Interviewer: The target is phosphohistidine phosphatase SixA from Alteromonadaceae, with this sequence: MRNNMSGQSSKDGILLFIMRHGEAEPLCQDDKGRQLTEVGRGQVARAAYWLQRQFLPEKQIDLVLVSPYRRTRQTFDTISAVISARHMEICQDITPNGHADWVHDYLDARLQQPEKDGMPLTSLMVVSHMPLVSYLVDSLCQSHTTSLFSTASIAVVNYWPEQHKGQLLYHYQGD

The starting minibinder is: MVEELFEKFFEYHRKHASSSPEEAEKKYKEFKKFLEEEKEKSKDEEMRIVIQNLLFLQKRLHVNGLKLSDEEIKKKFISNL

Predicted starting complex, target first:
Amino acid sequence: MRNNMSGQSSKDGILLFIMRHGEAEPLCQDDKGRQLTEVGRGQVARAAYWLQRQFLPEKQIDLVLVSPYRRTRQTFDTISAVISARHMEICQDITPNGHADWVHDYLDARLQQPEKDGMPLTSLMVVSHMPLVSYLVDSLCQSHTTSLFSTASIAVVNYWPEQHKGQLLYHYQGD
Amino acid sequence: MVEELFEKFFEYHRKHASSSPEEAEKKYKEFKKFLEEEKEKSKDEEMRIVIQNLLFLQKRLHVNGLKLSDEEIKKKFISNL
């Protein structure tokens, strides 16, 4: 029987899902306000179903960090129809101008915080932009892959916060 | 504007992809400097974002030794910025 790389009973690390927003309107001066296209919404929905089937039998992610840009917020809204977030936070550090090493440091700090409800984080999703998502995966995995993220693609990383390092399990590029 | 920058990127890549490793390294460093300077002087957020993505693509093409046509670059990267 074939298991996903993460395994259902894996306790080795925290699952990080690094996602680029879906296809958006063409580049324009109001970049922050660019919205998802209907094609982009379809991409995101398919990616969410893929993620749910492969890694999320409970249909829930413990924490989702979302860039404040309209297209990333709309990406999260579309995901929400398939996968719930126990907590969601707007994160100013994961905008297109973000610095991967700073985001990596932030994630380590956030993952080490005590949770008020006593439930540790076992999964975390970042909804962000190219090129940041690619550099972030390299920072997390200590690699130099420079993976291309198609719109709505998701990199799945098994991550050990105490080692500040993860392993790329799979990169869904859609279709 | 953005279209002119894309045309310069296509010309750079064609020359870089057909160069020896030593010449490719030199072309990579020269074009990277050009992109960084264009980014610093640009006040247009759209242009800055495009340049950030071109710096990424330039690095990916260089590090992996990739040789793409102009149309492949347009389809895979530019159409989805």

Designer: Every structure and binding outcome discussed here comes from a computational prediction, not from a measurement.

Interviewer: What happens with R60Y, in the binder's third helix?

Designer: It is predicted to strengthen binding greatly. Arg60 hydrogen-bonds to the backbone of target Thr146 and rests against target Leu148; tyrosine keeps only the leucine contact. An aromatic ring may suit that nonpolar neighbour better than a charged group does. Elsewhere, binder Phe6 meets target Leu27 and binder Glu45 hydrogen-bonds to target Asn97, though binder Glu46 comes near the like-charged target Asp31. R60Y is carried forward.

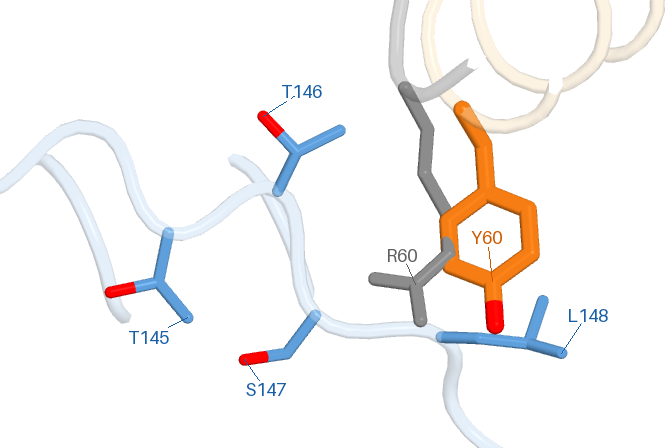
R60Y beside target Thr146 and Leu148, with the old side chain gray, the new one orange and target residues blue. Each close-up shows one of several predicted models, with close polar atoms joined by dashes; the text counts only contacts that most of the models share.

Interviewer: And F56L, one turn back along that helix?

Designer: This mutant is predicted to destabilize the complex severely, so Phe56 stays. The binder's ring lies against target Met130, Pro131, Ser134, Tyr135, Thr146 and Leu148. Leucine reaches all but Ser134, yet probably fills this largely nonpolar patch less well. Binder Asn53 also loses its hydrogen bond to the backbone of target Met130, and new contacts from binder Gln52 and Asn53 do not compensate.

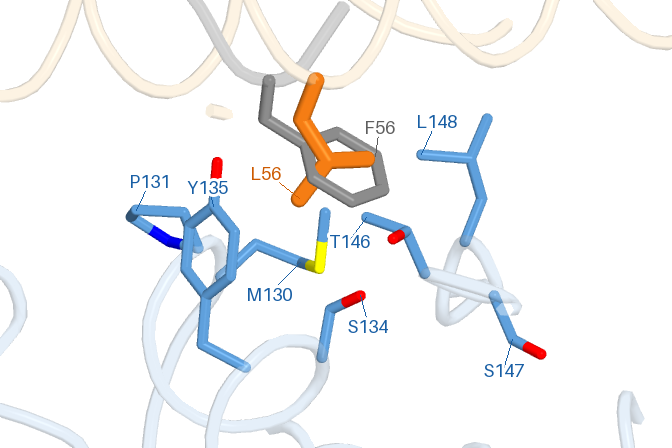
F56L among target Met130, Pro131, Ser134, Tyr135 and Leu148.

Interviewer: How does N80E, in the fourth helix, fare?

Designer: Predicted binding is about the same. Like asparagine, glutamate touches target Thr151 and hydrogen-bonds through its backbone to target Arg20. It adds a salt bridge to that arginine, but the cost of drawing charges out of water may cancel the attraction. The binder keeps Asn80.

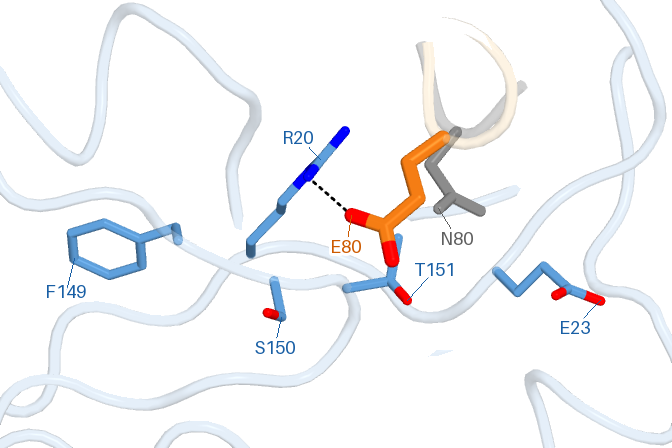
N80E near target Arg20, Glu23 and Thr151.

Interviewer: What about E46W, early in the third helix?

Designer: It is predicted to leave the complex about as stable as before, and is not adopted. Binder Glu46 touches target Asp31 and hydrogen-bonds to its backbone, placing negative charges close together. Tryptophan lies against target Leu27 and Asp31 without that repulsion, but the hydrogen bond goes, as does the one from binder Glu45 to target Asn97. The gains and losses plausibly balance.

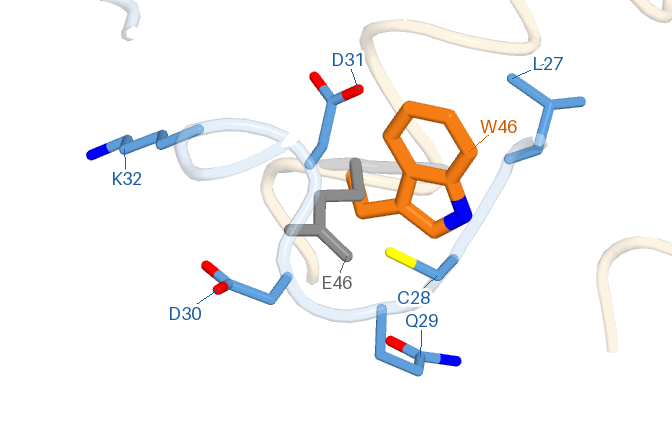
E46W alongside the target stretch from Leu27 to Lys32.

Interviewer: What does F6W do in the first helix?

Designer: That substitution is predicted to impair binding, so Phe6 remains. Phenylalanine touches target Leu27, whereas tryptophan finds no lasting contact. Binder Glu46, Asn53 and Asn80 also lose interactions with target Asp31, Met130 and Thr151, respectively, suggesting that the larger ring shifts how the binder sits.

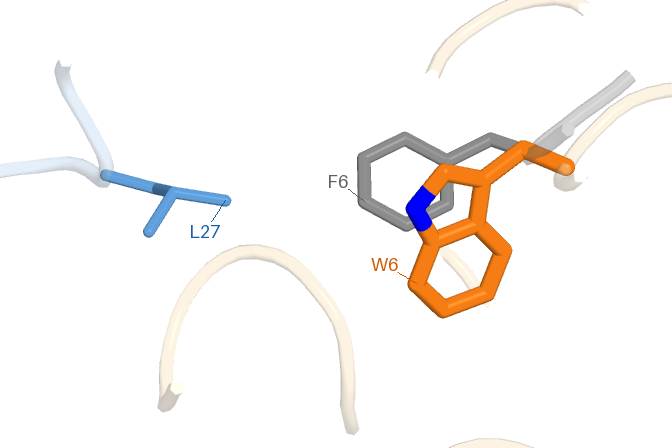
F6W with target Leu27.

Interviewer: Back in the third helix, what comes of F56N?

Designer: It is predicted to weaken binding drastically and is discarded. The mutant cannot be placed reliably on the target, so there are no new contacts to interpret. Presumably a small polar amide cannot replace the broad nonpolar face that binder Phe56 offers target Met130, Pro131 and their neighbours.

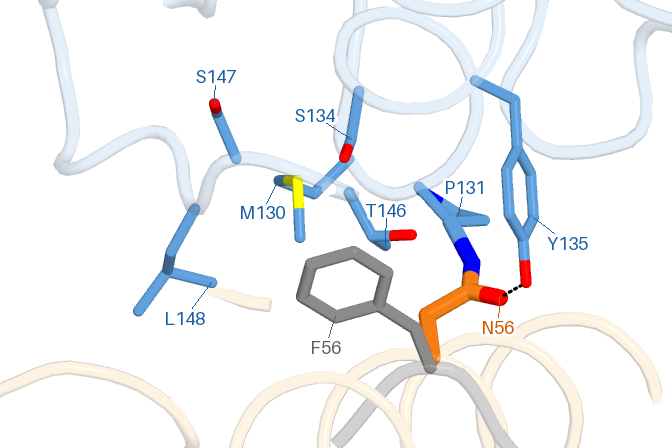
F56N with target Met130, Pro131, Tyr135 and Leu148.

Interviewer: And F56Y at the same position?

Designer: Tyrosine is predicted to destabilize the complex, though less than leucine or asparagine. It keeps the ring's contacts and adds hydrogen bonds to the backbone of target Thr146, Ser147 and Leu148, while binder Glu45 loses its bond to target Asn97. Burying the hydroxyl may cost at least as much as its bonds return. Phe56 is retained.

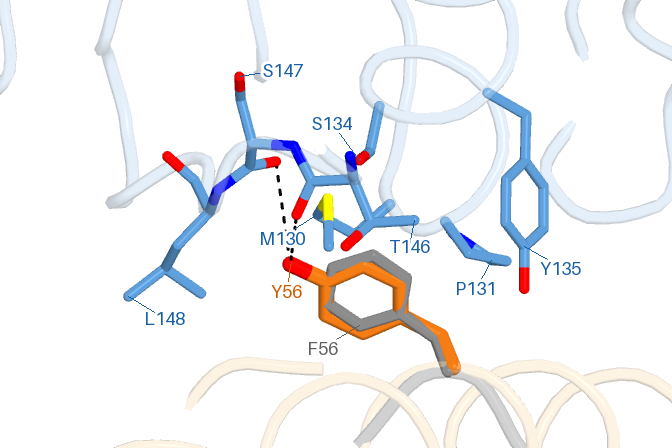
F56Y beside target Tyr135, Thr146, Ser147 and Leu148.

Interviewer: What is the result of I49A, also in the third helix?

Designer: It is predicted to improve binding. Isoleucine leans on target Pro96 and Asn97. Alanine gives up that packing, but its backbone hydrogen-bonds to Asn97, and binder Glu45 now bonds to the same residue through its backbone instead of its side chain. Less bulk may let the helix settle against this target loop. The best design so far becomes R60Y+I49A.

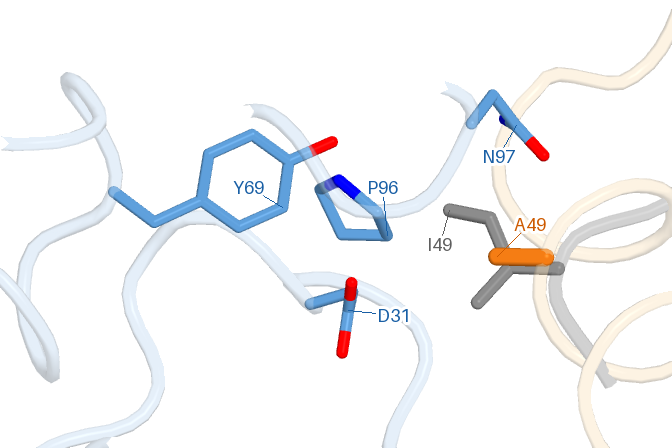
I49A near target Tyr69, Pro96 and Asn97.

Interviewer: How about F77W, in the fourth helix?

Designer: This one is predicted to weaken binding. Binder Phe77 sits against target Leu148, but tryptophan holds no consistent contact, and binder Lys59 comes away from target Thr146. The bigger ring probably cannot fit the same space, so Phe77 stays.

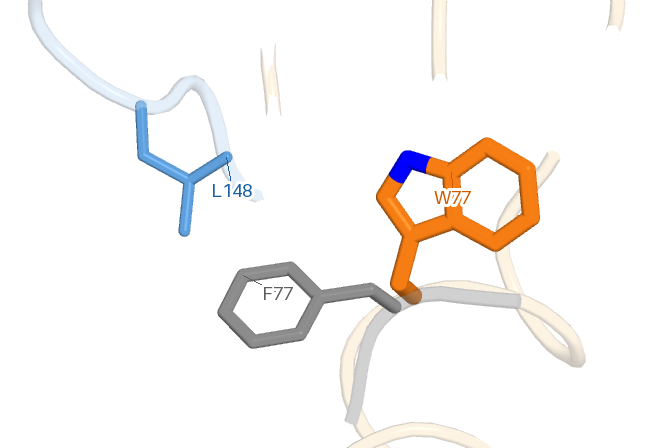
F77W with target Leu148.

Interviewer: What happens with E46T?

Designer: Threonine is predicted to stabilize the complex. It still touches target Asp31, shedding both glutamate's hydrogen bond and its charge repulsion. Tryptophan removes the charge too, without benefit in the earlier design, so my inference is that this spot suits a side chain both neutral and compact. The best design so far is now R60Y+I49A+E46T.

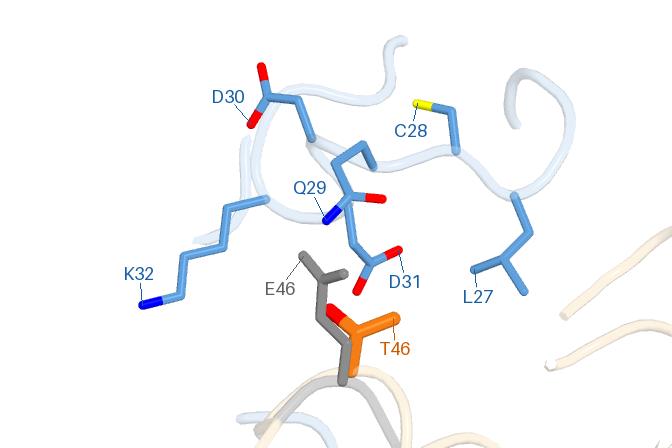
E46T alongside target Leu27, Asp30, Asp31 and Lys32.

Interviewer: And L81F, at the binder's C-terminus?

Designer: No real change in binding is predicted, and Leu81 is kept. Either residue hydrogen-bonds to target Arg34 through its backbone, which may be why the side chain makes little difference.

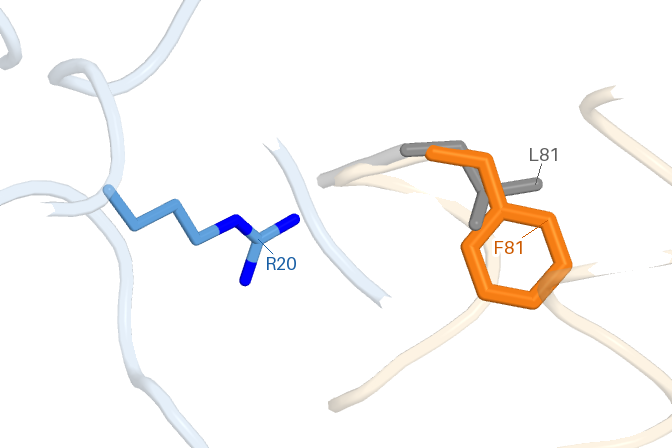
L81F with target Arg20.

Interviewer: What does N80L do next door?

Designer: Its predicted binding is level with the best design so far. Leucine keeps the backbone bond to target Arg20 and trades target Thr151 for Met130 and Leu148. Binder Lys76, Ser79 and Leu81 gain contacts, while binder Phe77 leaves target Leu148. This looks like a rearrangement without net gain, and it is not carried forward.

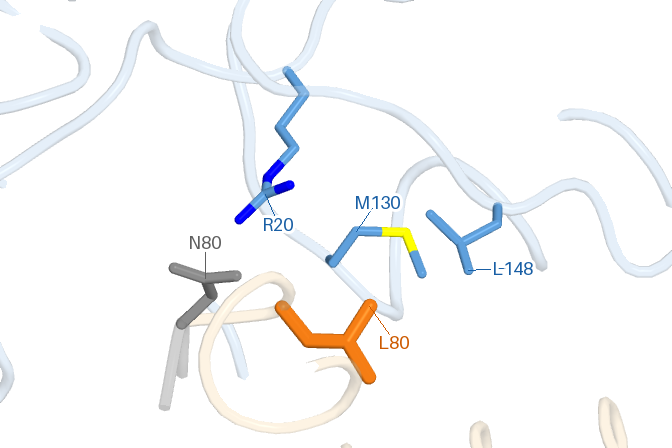
N80L near target Arg20, Met130 and Leu148, with the old binder laid onto the new pose.

Interviewer: How does R48Q, in the third helix, turn out?

Designer: It is predicted to leave binding essentially unchanged. Arginine and glutamine each only graze target Asn97, so there is probably little to gain or lose. The binder keeps Arg48.

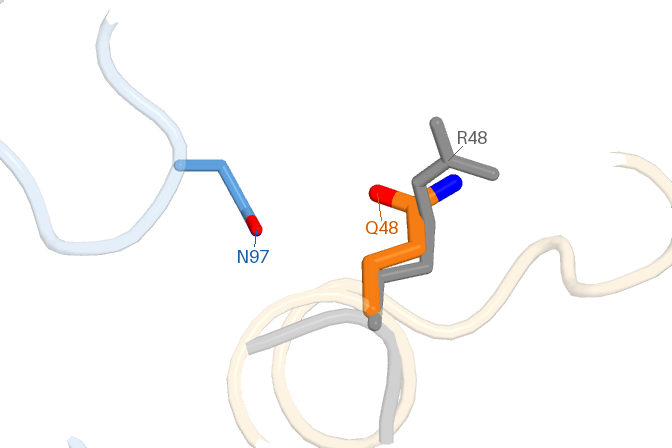
R48Q with target Asn97.

Interviewer: What about F56Y again, now on top of R60Y+I49A+E46T?

Designer: Here it is predicted neither to strengthen nor to weaken binding appreciably, and Phe56 stays. Tyrosine again bonds to the backbone of target Thr146, Ser147 and Leu148, this time losing touch with target Ser134. The contacts do not clearly explain why it is now tolerated, but in neither design do the added hydrogen bonds bring an advantage.

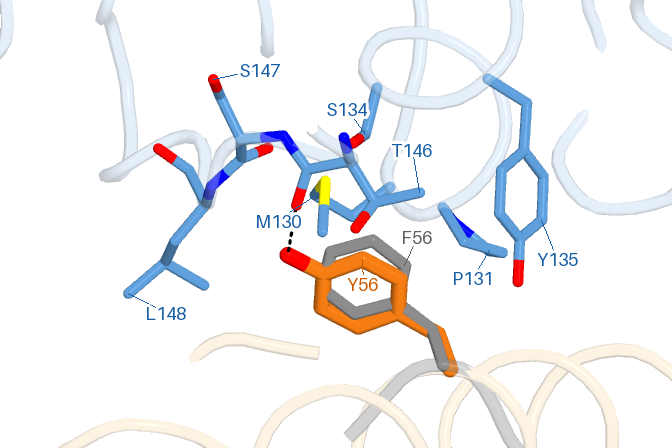
F56Y among target Ser134, Thr146, Ser147 and Leu148.

Interviewer: And N80W?

Designer: The substitution is predicted to impair binding and is dropped. Tryptophan retains the backbone bond to target Arg20 but loses target Thr151 without gaining the alternative packing that leucine finds. Binder Leu81 also loses its bond to target Arg34, so the bulky ring may displace the end of the chain.

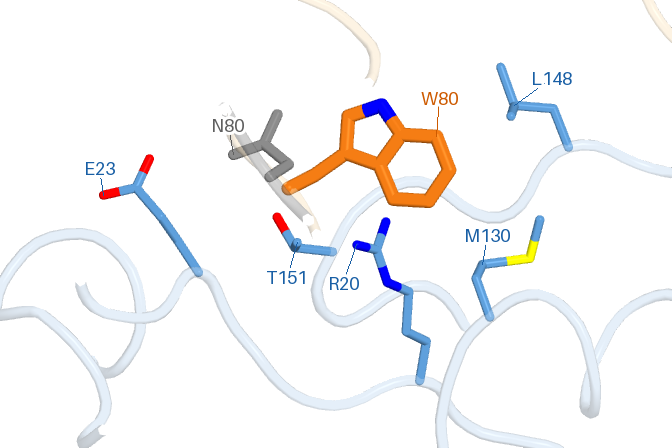
N80W near target Arg20, Met130, Leu148 and Thr151.

Interviewer: Which design comes out best overall?

Designer: It is R60Y+I49A+E46T, which is predicted to strengthen binding greatly over the starting design and has a confidently modelled interface. Its sequence is: MVEELFEKFFEYHRKHASSSPEEAEKKYKEFKKFLEEEKEKSKDETMRAVIQNLLFLQKYLHVNGLKLSDEEIKKKFISNL

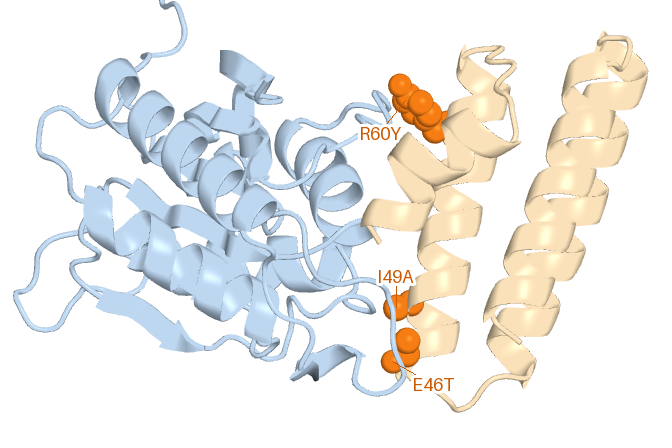
The whole final complex, with the target pale blue, the binder pale orange and the side chains changed by R60Y+I49A+E46T as orange spheres.

Interviewer: So what does this target want from a binder?

Designer: The predictions favor an aromatic centre. Binder Phe56 covers the patch around target Met130, Pro131 and Tyr135, and binder Tyr60 and Phe77 join it on target Leu148. At binder position 56, leucine and asparagine are very costly, and tyrosine at best matches phenylalanine. Around this centre, binder Gln52, Asn53 and Lys59 engage target Pro131, Met130 and Thr146, respectively.

Earlier in the third helix, they favor small side chains: a neutral threonine at binder position 46 beside target Asp31, and alanine at 49, whose backbone bonds to target Asn97. Binder Glu45 supports this end with a salt bridge to target Lys32 and hydrogen bonds to target Tyr69 and Asn97.

At the C-terminus, binder residues 80 and 81 hold target Arg20 and Arg34 through their backbones, and the side chains tried there are tolerated when those bonds survive. The predictions argue against tryptophan at binder positions 6, 77 and 80, and against assuming that more bulk, another hydrogen bond or a new salt bridge will help by itself.